# Edits to a helical minibinder against a sulfur carrier protein

The starting design was a 92-residue minibinder that laid its third helix across the molybdopterin synthase sulfur carrier subunit from unclassified Candidatus Rokubacteria. None of these binders was made or assayed; all structures and outcomes are predictions.

Target: MPEIRLRLMGPLGRLAGERETRLRVDEGATVRDVLTLLAARYGPEFAAAIFRAPGEVHTHLRAFLDEQDAELGDPIAREGRTPAAVAVLIVPGFEGGSR

Starting design: MNEYLERAYQELKRLVRKSKYRNSKLWQLIMQMHKQLIRDYADFAELIREYEEAGFGSPELYREIRTLHRRIEDDEEIFLFLIQRLGRLILQ

Backbone model:
């Protein structure tokens, strides 16, 4: 199974205690699957930064497969190619913007 | 505002205006972050002035300054990342 490099940006890196990690993922794994694996690895406070409810990812969460913005349902490997790096980030200030 | 990031943003802005990305969600996000960073730097400067006026002794102001500084650092990391990604998309 391919191993991917993940960059955990901004508050996600802080919550995880590391800025970069590696995950081994099943063939056909999606962005959502990767987020679920990360939540299991780093625990409930990290998970709450990604999911607002079980299975429901915050709308301000973004993932990039190399240079390309990705959707939650997108497979990590596109056209048989595994990305060199996956970046996960939260766009701060927009979902909490009433204050 | 970080002068390096401001220059990078203005250069990206010039490129985006002539590209197919001028109305993209990614560009809109970058513009929003730029505005927020400008506001955050202004707020940071004000907090520093208040802290100095309090004789550097207010634990509450110190905590606010540290919190805002951390947020600015996080946002600058993300801002640069997004600028670089959109820049590469335009120039490929």
């Amino acid at each position: 199974m391919p191993e991917i490099r993940l960059r955990l940006m901004g508050p996600l890196g802080r919550l995880a205690g590391e800025r970069e990690t590696r995950l081994r993922v099943d063939e056909g794994a999606t962005v959502r699957d990767v987020l679920t694996l990360l939540a299991a690895r780093y625990g409930p406070e990290f998970a709450a930064a990604i999911f607002r409810a079980p299975g429901e990812v915050h709308t301000h969460l973004r993932a990039f497969l190399d240079e390309q913005d990705a959707e939650l349902g997108d497979p990590i490997a596109r056209e048989g190619r595994t990305p060199a790096a996956v970046a996960v980030l939260i766009v701060p200030g927009f979902e909490g913007g009433s204050r | 505002m970080n002068e390096y990031l401001e220059r990078a943003y203005q250069e990206l802005k010039r490129l985006v205006r002539k590209s197919k990305y001028r109305n993209s969600k990614l560009w809109q996000l970058i513009m929003q972050m730029h505005k927020q960073l400008i506001r955050d730097y202004a707020d940071f400067a004000e907090l520093i002035r208040e802290y100095e006026e309090a004789g550097f002794g207010s634990p509450e102001l110190y905590r606010e300054i540290r919190t805002l500084h951390r947020r600015i650092e996080d946002d600058e990391e993300i801002f640069l990342f997004l600028i670089q990604r959109l820049g590469r998309l335009i120039l490929q």

Along helix 3, binder I78, F81 and L82 covered a hydrophobic patch formed by target strand residues M9, F64, A87 and L89. To one side, binder R70, D74 and E77 met a cluster of target arginines, R7, R14 and R19. To the other, binder R85 and R88 paired with target E67. From helix 2, binder L29, Q32 and M33 reached the target loop carrying V91, P92 and F94.

Each variant was compared with the working design, the best so far, from which it was built.

## D74H

Histidine replaced binder D74, which lay against target G10 and P11 and formed a salt bridge with R14. The variant scored far below the starting design and could not be placed reliably. A bulkier, mostly neutral ring probably could not stand in for a small acid beside arginine.

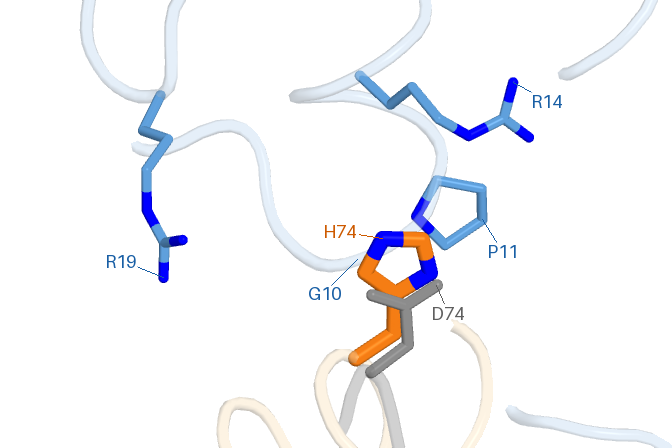
D74H near target G10, P11, R14 and R19, with the old side chain gray, the new one orange and target residues blue. Each close-up shows one of several predicted models, with close polar atoms joined by dashes; a bond that most other predictions lack is treated as absent in the text.

## Q32R/L82Y

Binder Q32, which touched target F94, became arginine, and L82, which touched target F64, became tyrosine. The pair was predicted to bind better and became the working design. R32 made no lasting contact, whereas Y82 reached both target F64 and L89. Binder F81 lost touch with target A87, and R85 lost its packing against target E67. Wider coverage of the hydrophobic patch may explain the gain, though the edits were not separated.

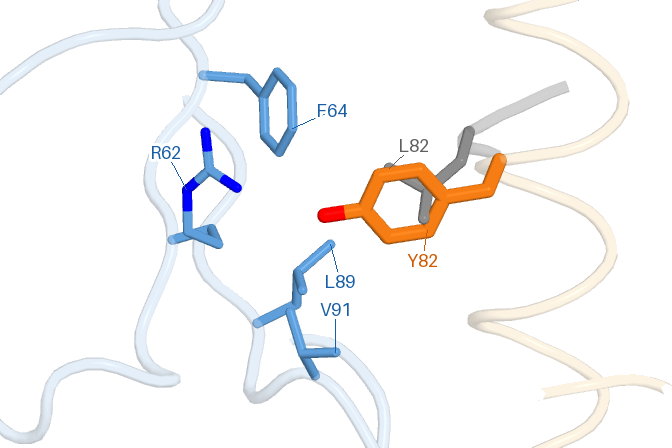
L82Y among target R62, F64, L89 and V91.

## F81Y/R88P

Tyrosine replaced binder F81, which rested on target M9, F64 and L89, and proline replaced R88, a salt-bridge partner of target E67. This variant scored below the working design. Y81 kept the same neighbors, but P88 made no stable contact. The lost charge pair, proline's strain on a helix or a hydroxyl in nonpolar surroundings could each have contributed.

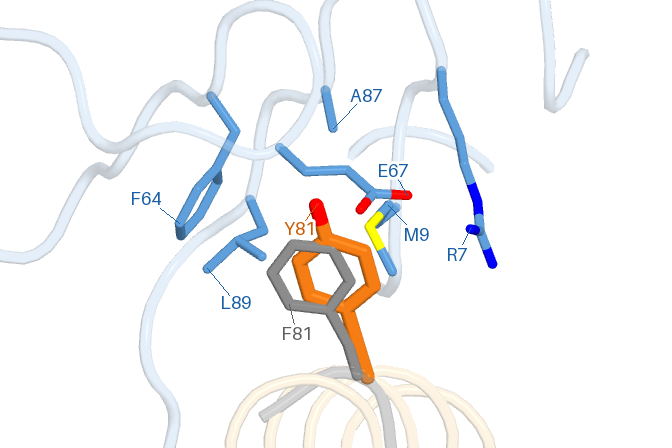
F81Y with target R7, M9, F64, E67, A87 and L89.

## E77Y/R85L

Binder E77, changed here to tyrosine, had paired with target R7 and R19, touched M9 and hydrogen-bonded to the G10 backbone. Binder R85, changed to leucine, had contacted target F64 and the E67 backbone. Predicted binding was far worse, and no dependable pose emerged. Removing so well-connected an acid was a plausible cause, but leucine's share was unknown.

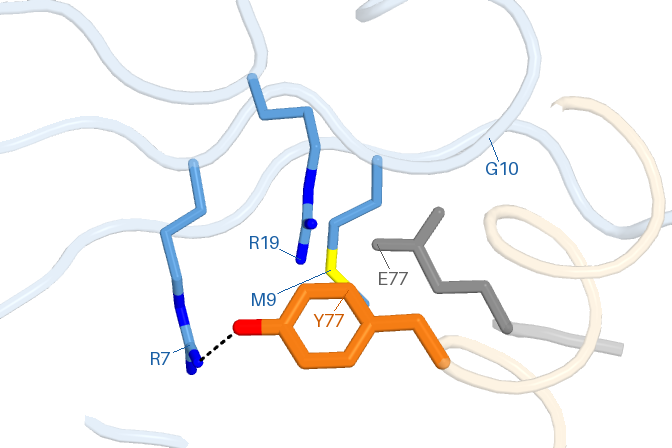
E77Y beside target R7, M9, G10 and R19.

## Y82R

Arginine took the place of binder Y82, whose ring lay on target F64 and L89. The result scored far below the working design, with its placement uncertain. The edit probably sacrificed ring packing while bringing positive charge near target R62.

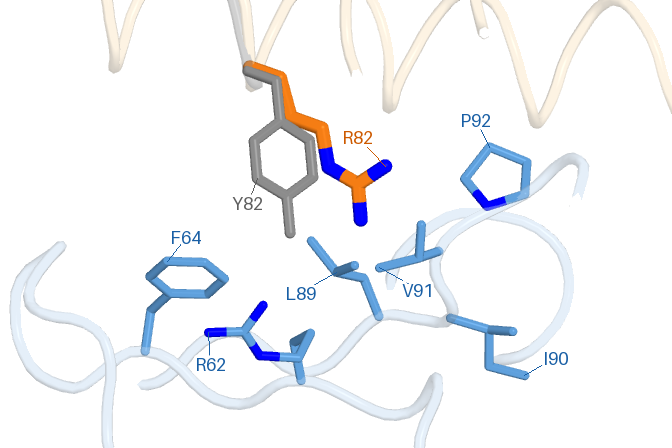
Y82R laid onto the earlier design's pose, with target R62, F64, L89, I90, V91 and P92.

## R85Y

Binder R85, which leaned on target F64 and hydrogen-bonded to the E67 backbone, became tyrosine. The variant scored above the working design and was carried forward. Y85 kept only the F64 contact, but packing appeared elsewhere: binder I78 with target M9, F81 with A87, and R88 with E67. An aromatic partner for F64 may have seated the helix more snugly.

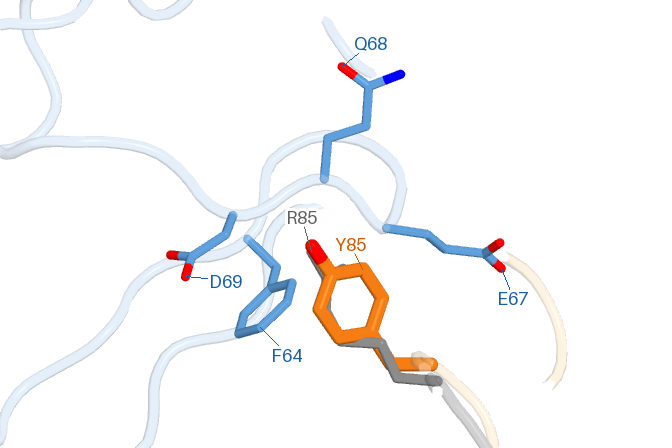
R85Y near target F64, E67, Q68 and D69.

## E77L

Leucine replaced binder E77, the acid engaging target R7, R19, M9 and the G10 backbone. This variant was predicted to bind far worse. L77 only grazed M9. Leucine's side chain can form neither salt bridges nor hydrogen bonds, so this single edit suggested that the site depended on the carboxylate, consistent with E77Y/R85L.

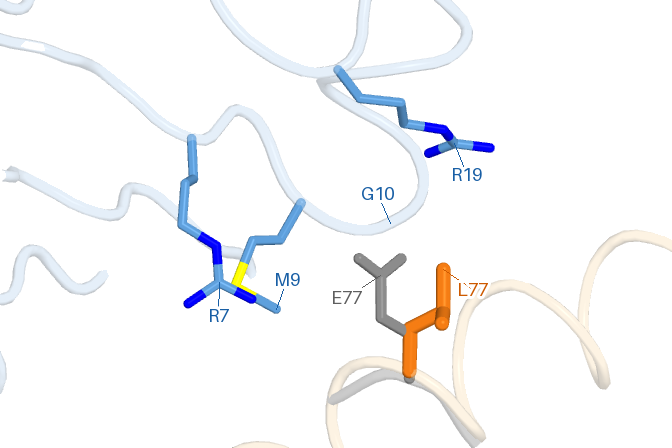
E77L facing target R7, M9, G10 and R19.

## F81L

Binder F81, nestled among target M9, F64, A87 and L89, was reduced to leucine. The variant scored far below the working design and had no trustworthy pose. Hydrophobicity alone seemed insufficient, as leucine probably could not span the surface that the ring had covered.

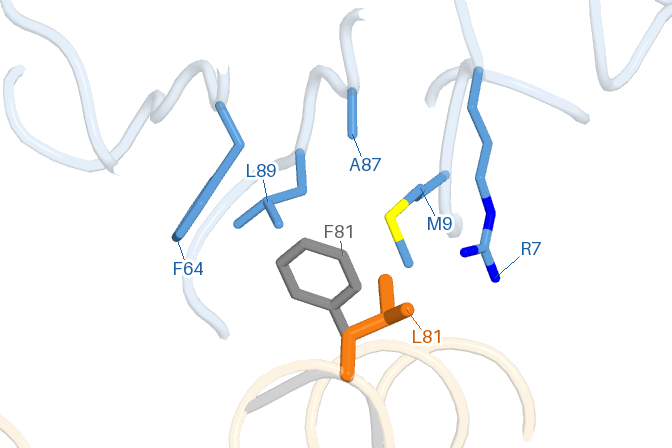
F81L laid onto the earlier design's pose, with target R7, M9, F64, A87 and L89.

## W27Y/Y82L

Binder W27, which had no consistent target contact, became tyrosine, while Y82, by now touching target F64, L89 and V91, returned to leucine. Together they were predicted to bind far worse. Y27 stayed out of the interface, L82 merely brushed F64, and binder I78 lost target M9. The contacts pointed toward position 82, although W27Y might have affected the binder's own fold.

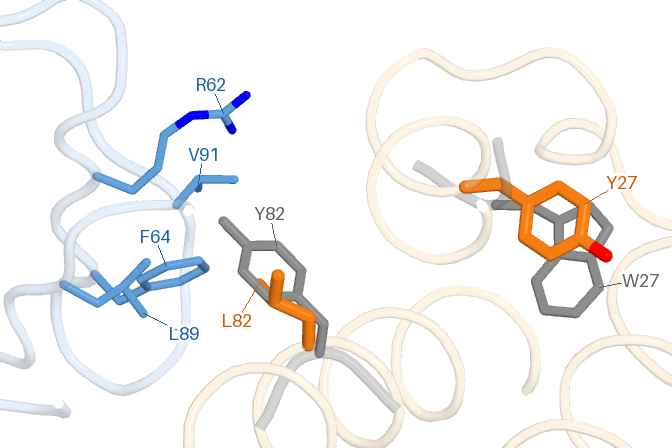
Y82L and W27Y, with target R62, F64, L89 and V91.

## R70N

Asparagine replaced binder R70, which lay against target R14, another positive residue. Predicted binding improved, and the edit joined the working design. N70 still touched R14 and added hydrogen bonds to it, including through the backbone. Exchanging charge repulsion for a neutral hydrogen-bond acceptor was the likely benefit.

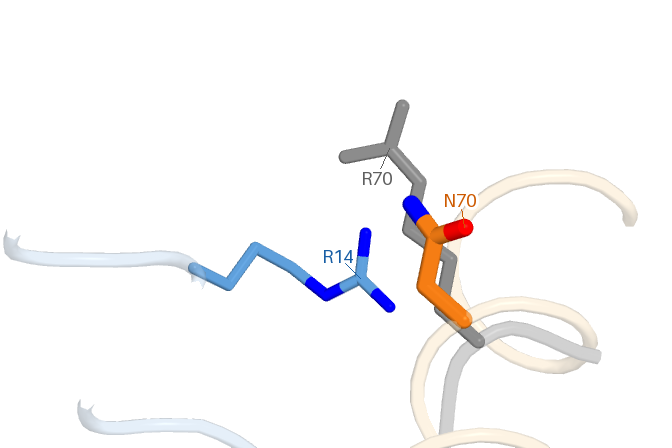
R70N next to target R14.

## Y82E

Binder Y82, in contact with target F64, L89 and V91, became glutamate. This variant scored below the working design. E82 formed a salt bridge with target R62, and helix 2 gained contacts with target V91 and F94. However, the ring's contacts vanished, as did those of binder E73, I78 and F81 with target R14, M9 and A87, respectively. The new charge pair apparently could not repay those losses.

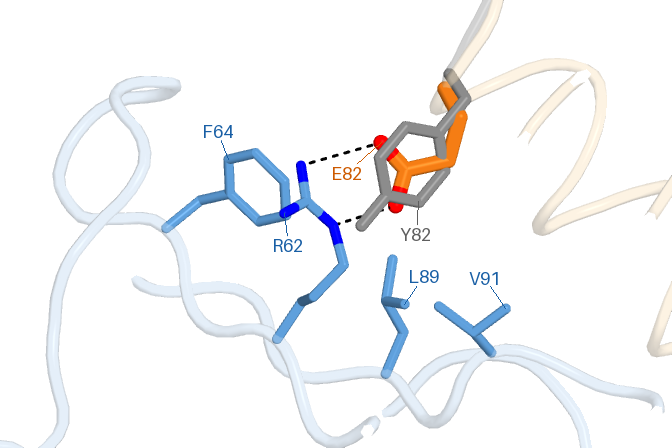
Y82E among target R62, F64, L89 and V91.

## I78L/Y85M

Leucine replaced binder I78, which fitted against target M9, L89 and P92, and methionine replaced Y85, a neighbor of target F64. The combination was predicted to bind far worse and could not be positioned with confidence. Both new residues were hydrophobic, so shape probably mattered, though either position could have been responsible.

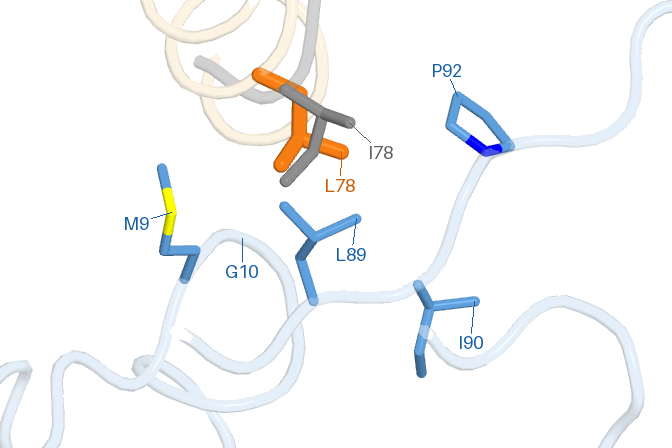
I78L with target M9, G10, L89, I90 and P92.

## I78M/Y85F

Here binder I78, on target M9, L89 and P92, became methionine, and Y85, on target F64, became phenylalanine. This pair also scored far below the working design, leaving its pose unresolved. Because phenylalanine preserved the ring, suspicion fell on the loss of isoleucine's compact, branched shape, but a role for the missing hydroxyl was not excluded.

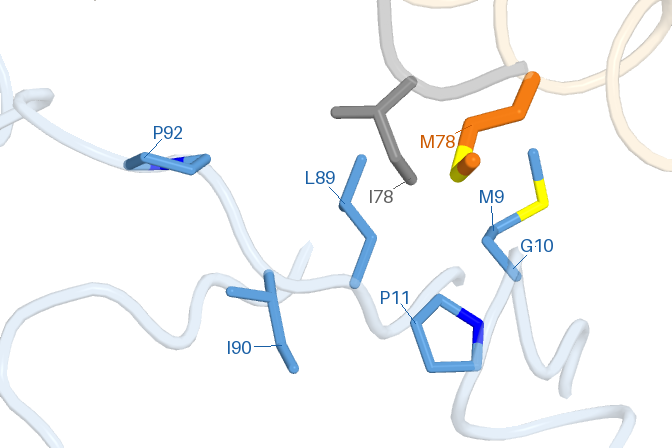
I78M with target M9, G10, P11, L89, I90 and P92.

## M33I/R88H

Binder M33, touching target P92, became isoleucine, and R88, lying against target E67 in a salt bridge, became histidine. Predicted binding was much worse. I33 still met P92, while H88 had no regular partner. Histidine, shorter and mostly uncharged, probably could not hold E67, although the branched isoleucine may also have disturbed helix 2.

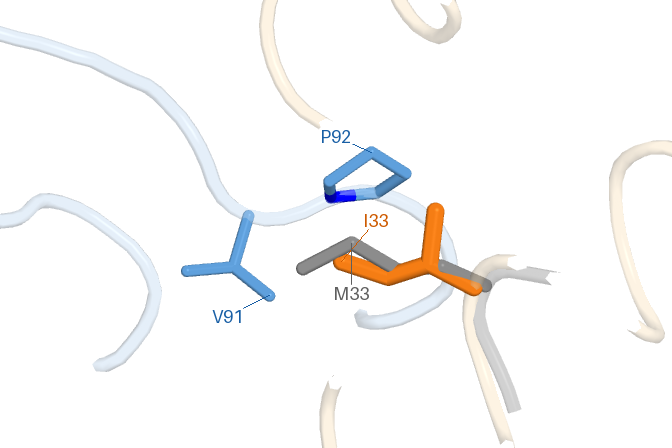
M33I beside target V91 and P92.

## F81L with N70 present

Leucine again replaced binder F81, which still contacted target M9, F64, A87 and L89. The variant scored far below the working design, once more without a reliable pose. The hydrogen bonds at position 70 apparently could not compensate for a smaller side chain on the hydrophobic patch.

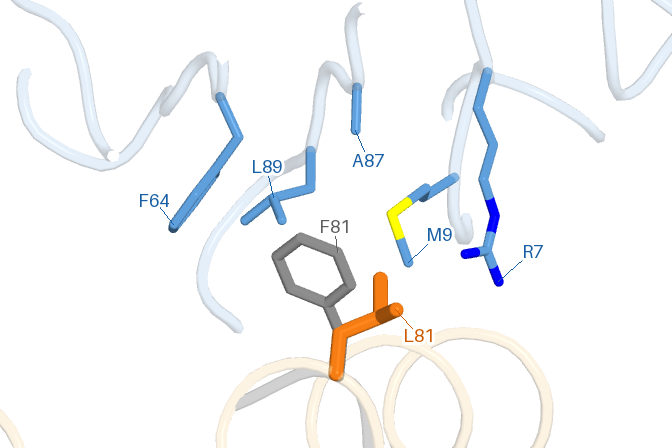
F81L overlaid on the earlier design's pose, near target R7, M9, F64, A87 and L89.

## R88Y

Binder R88, the charge partner of target E67, was changed alone to tyrosine. The variant was predicted to bind worse, and Y88 made only glancing contact with E67. This supported the inference that the salt bridge was useful, and that its loss had contributed in the proline and histidine variants.

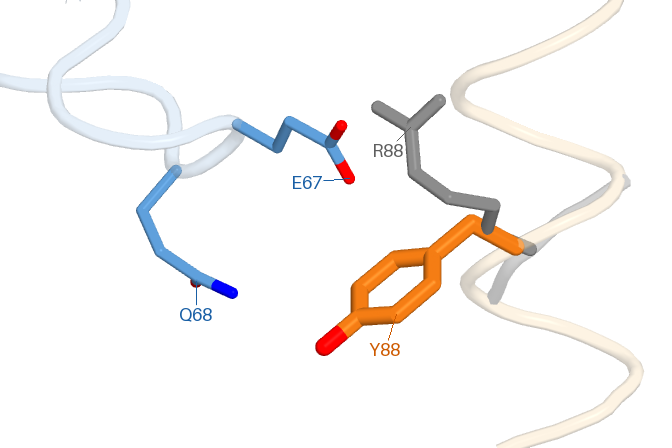
R88Y near target E67 and Q68.

## N70L/Y85D

Leucine replaced binder N70, which hydrogen-bonded to target R14, and aspartate replaced Y85, which rested on target F64. The pair scored below the working design. L70 touched R14 without hydrogen bonds, and D85 scarcely reached F64 and E67. Both losses may have counted, as may placing an acid near E67.

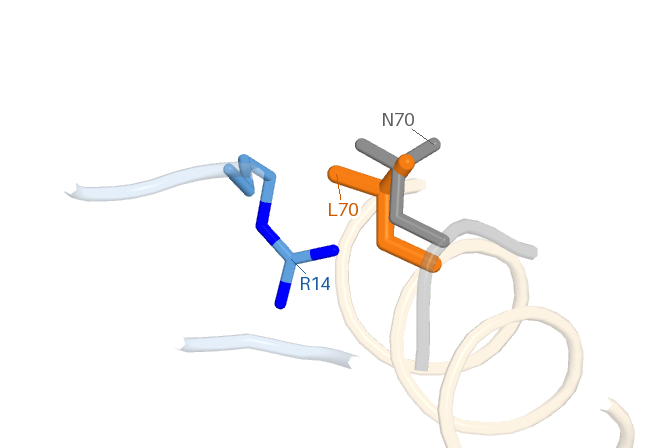
N70L next to target R14.

## I78Y

Binder I78, set among target M9, L89 and P92, became tyrosine. This single edit was predicted to bind far worse, and no convincing arrangement was found. The ring was probably too bulky, consistent with the leucine and methionine variants in suggesting a site particular about shape.

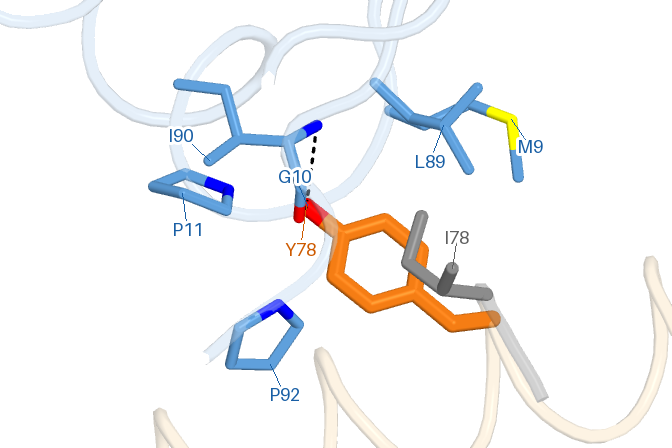
I78Y among target M9, G10, P11, L89, I90 and P92.

## Y82R with N70 and Y85 present

Arginine again replaced binder Y82, which now spanned target F64, L89 and V91. The variant scored far below the working design and lacked a credible pose. Both arginine and glutamate removed the ring, but only arginine would repel target R62, which may explain its heavier penalty.

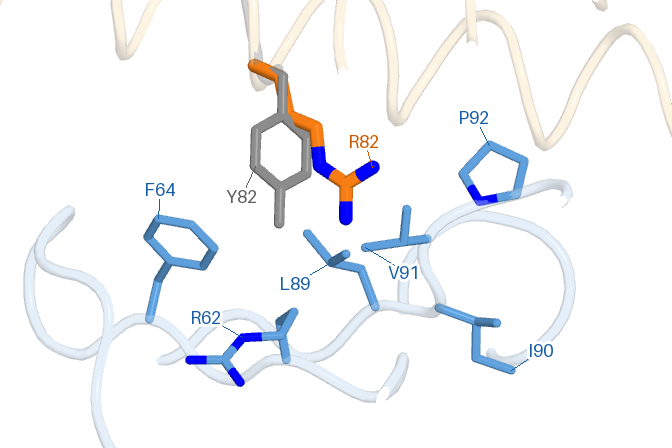
Y82R overlaid on the earlier design's pose, near target R62, F64, L89, I90, V91 and P92.

## The final design: Q32R/R70N/L82Y/R85Y

The best design was the one reached with R70N. It scored far above the start, and its interface was predicted with confidence.

Final design: MNEYLERAYQELKRLVRKSKYRNSKLWQLIMRMHKQLIRDYADFAELIREYEEAGFGSPELYREIRTLHNRIEDDEEIFLFYIQYLGRLILQ

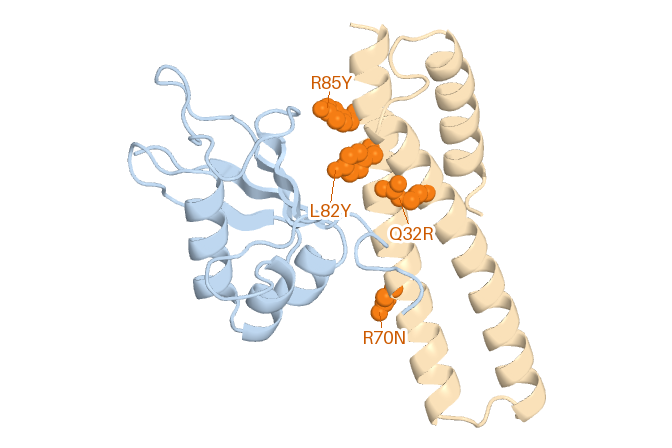
The final complex, with the target pale blue, the binder pale orange and side chains that differ from the start as orange spheres.

## What this target wants from a binder

The predictions favored an interface carried by helix 3, with a closely fitted hydrophobic center. That meant isoleucine at binder position 78, phenylalanine at 81 and tyrosines at 82 and 85, together covering target M9, F64, A87, L89, V91 and P92. Binder L29 and M33 added loop contacts from helix 2, while R32 was carried along without evidence of its own benefit.

Around that center, the predictions favored complementary polar groups: binder D74 and neutral N70 facing target R14, binder E77 between target R7 and R19, and binder R88 opposite target E67.

They disfavored removing the acid at 74 or 77, giving up the charge at 88, placing arginine beside target R14 or R62, shrinking the ring at 81 or probably 82 to leucine, and putting a bulky ring at 78. Even a new salt bridge at 82 was predicted to be a poor trade for aromatic packing.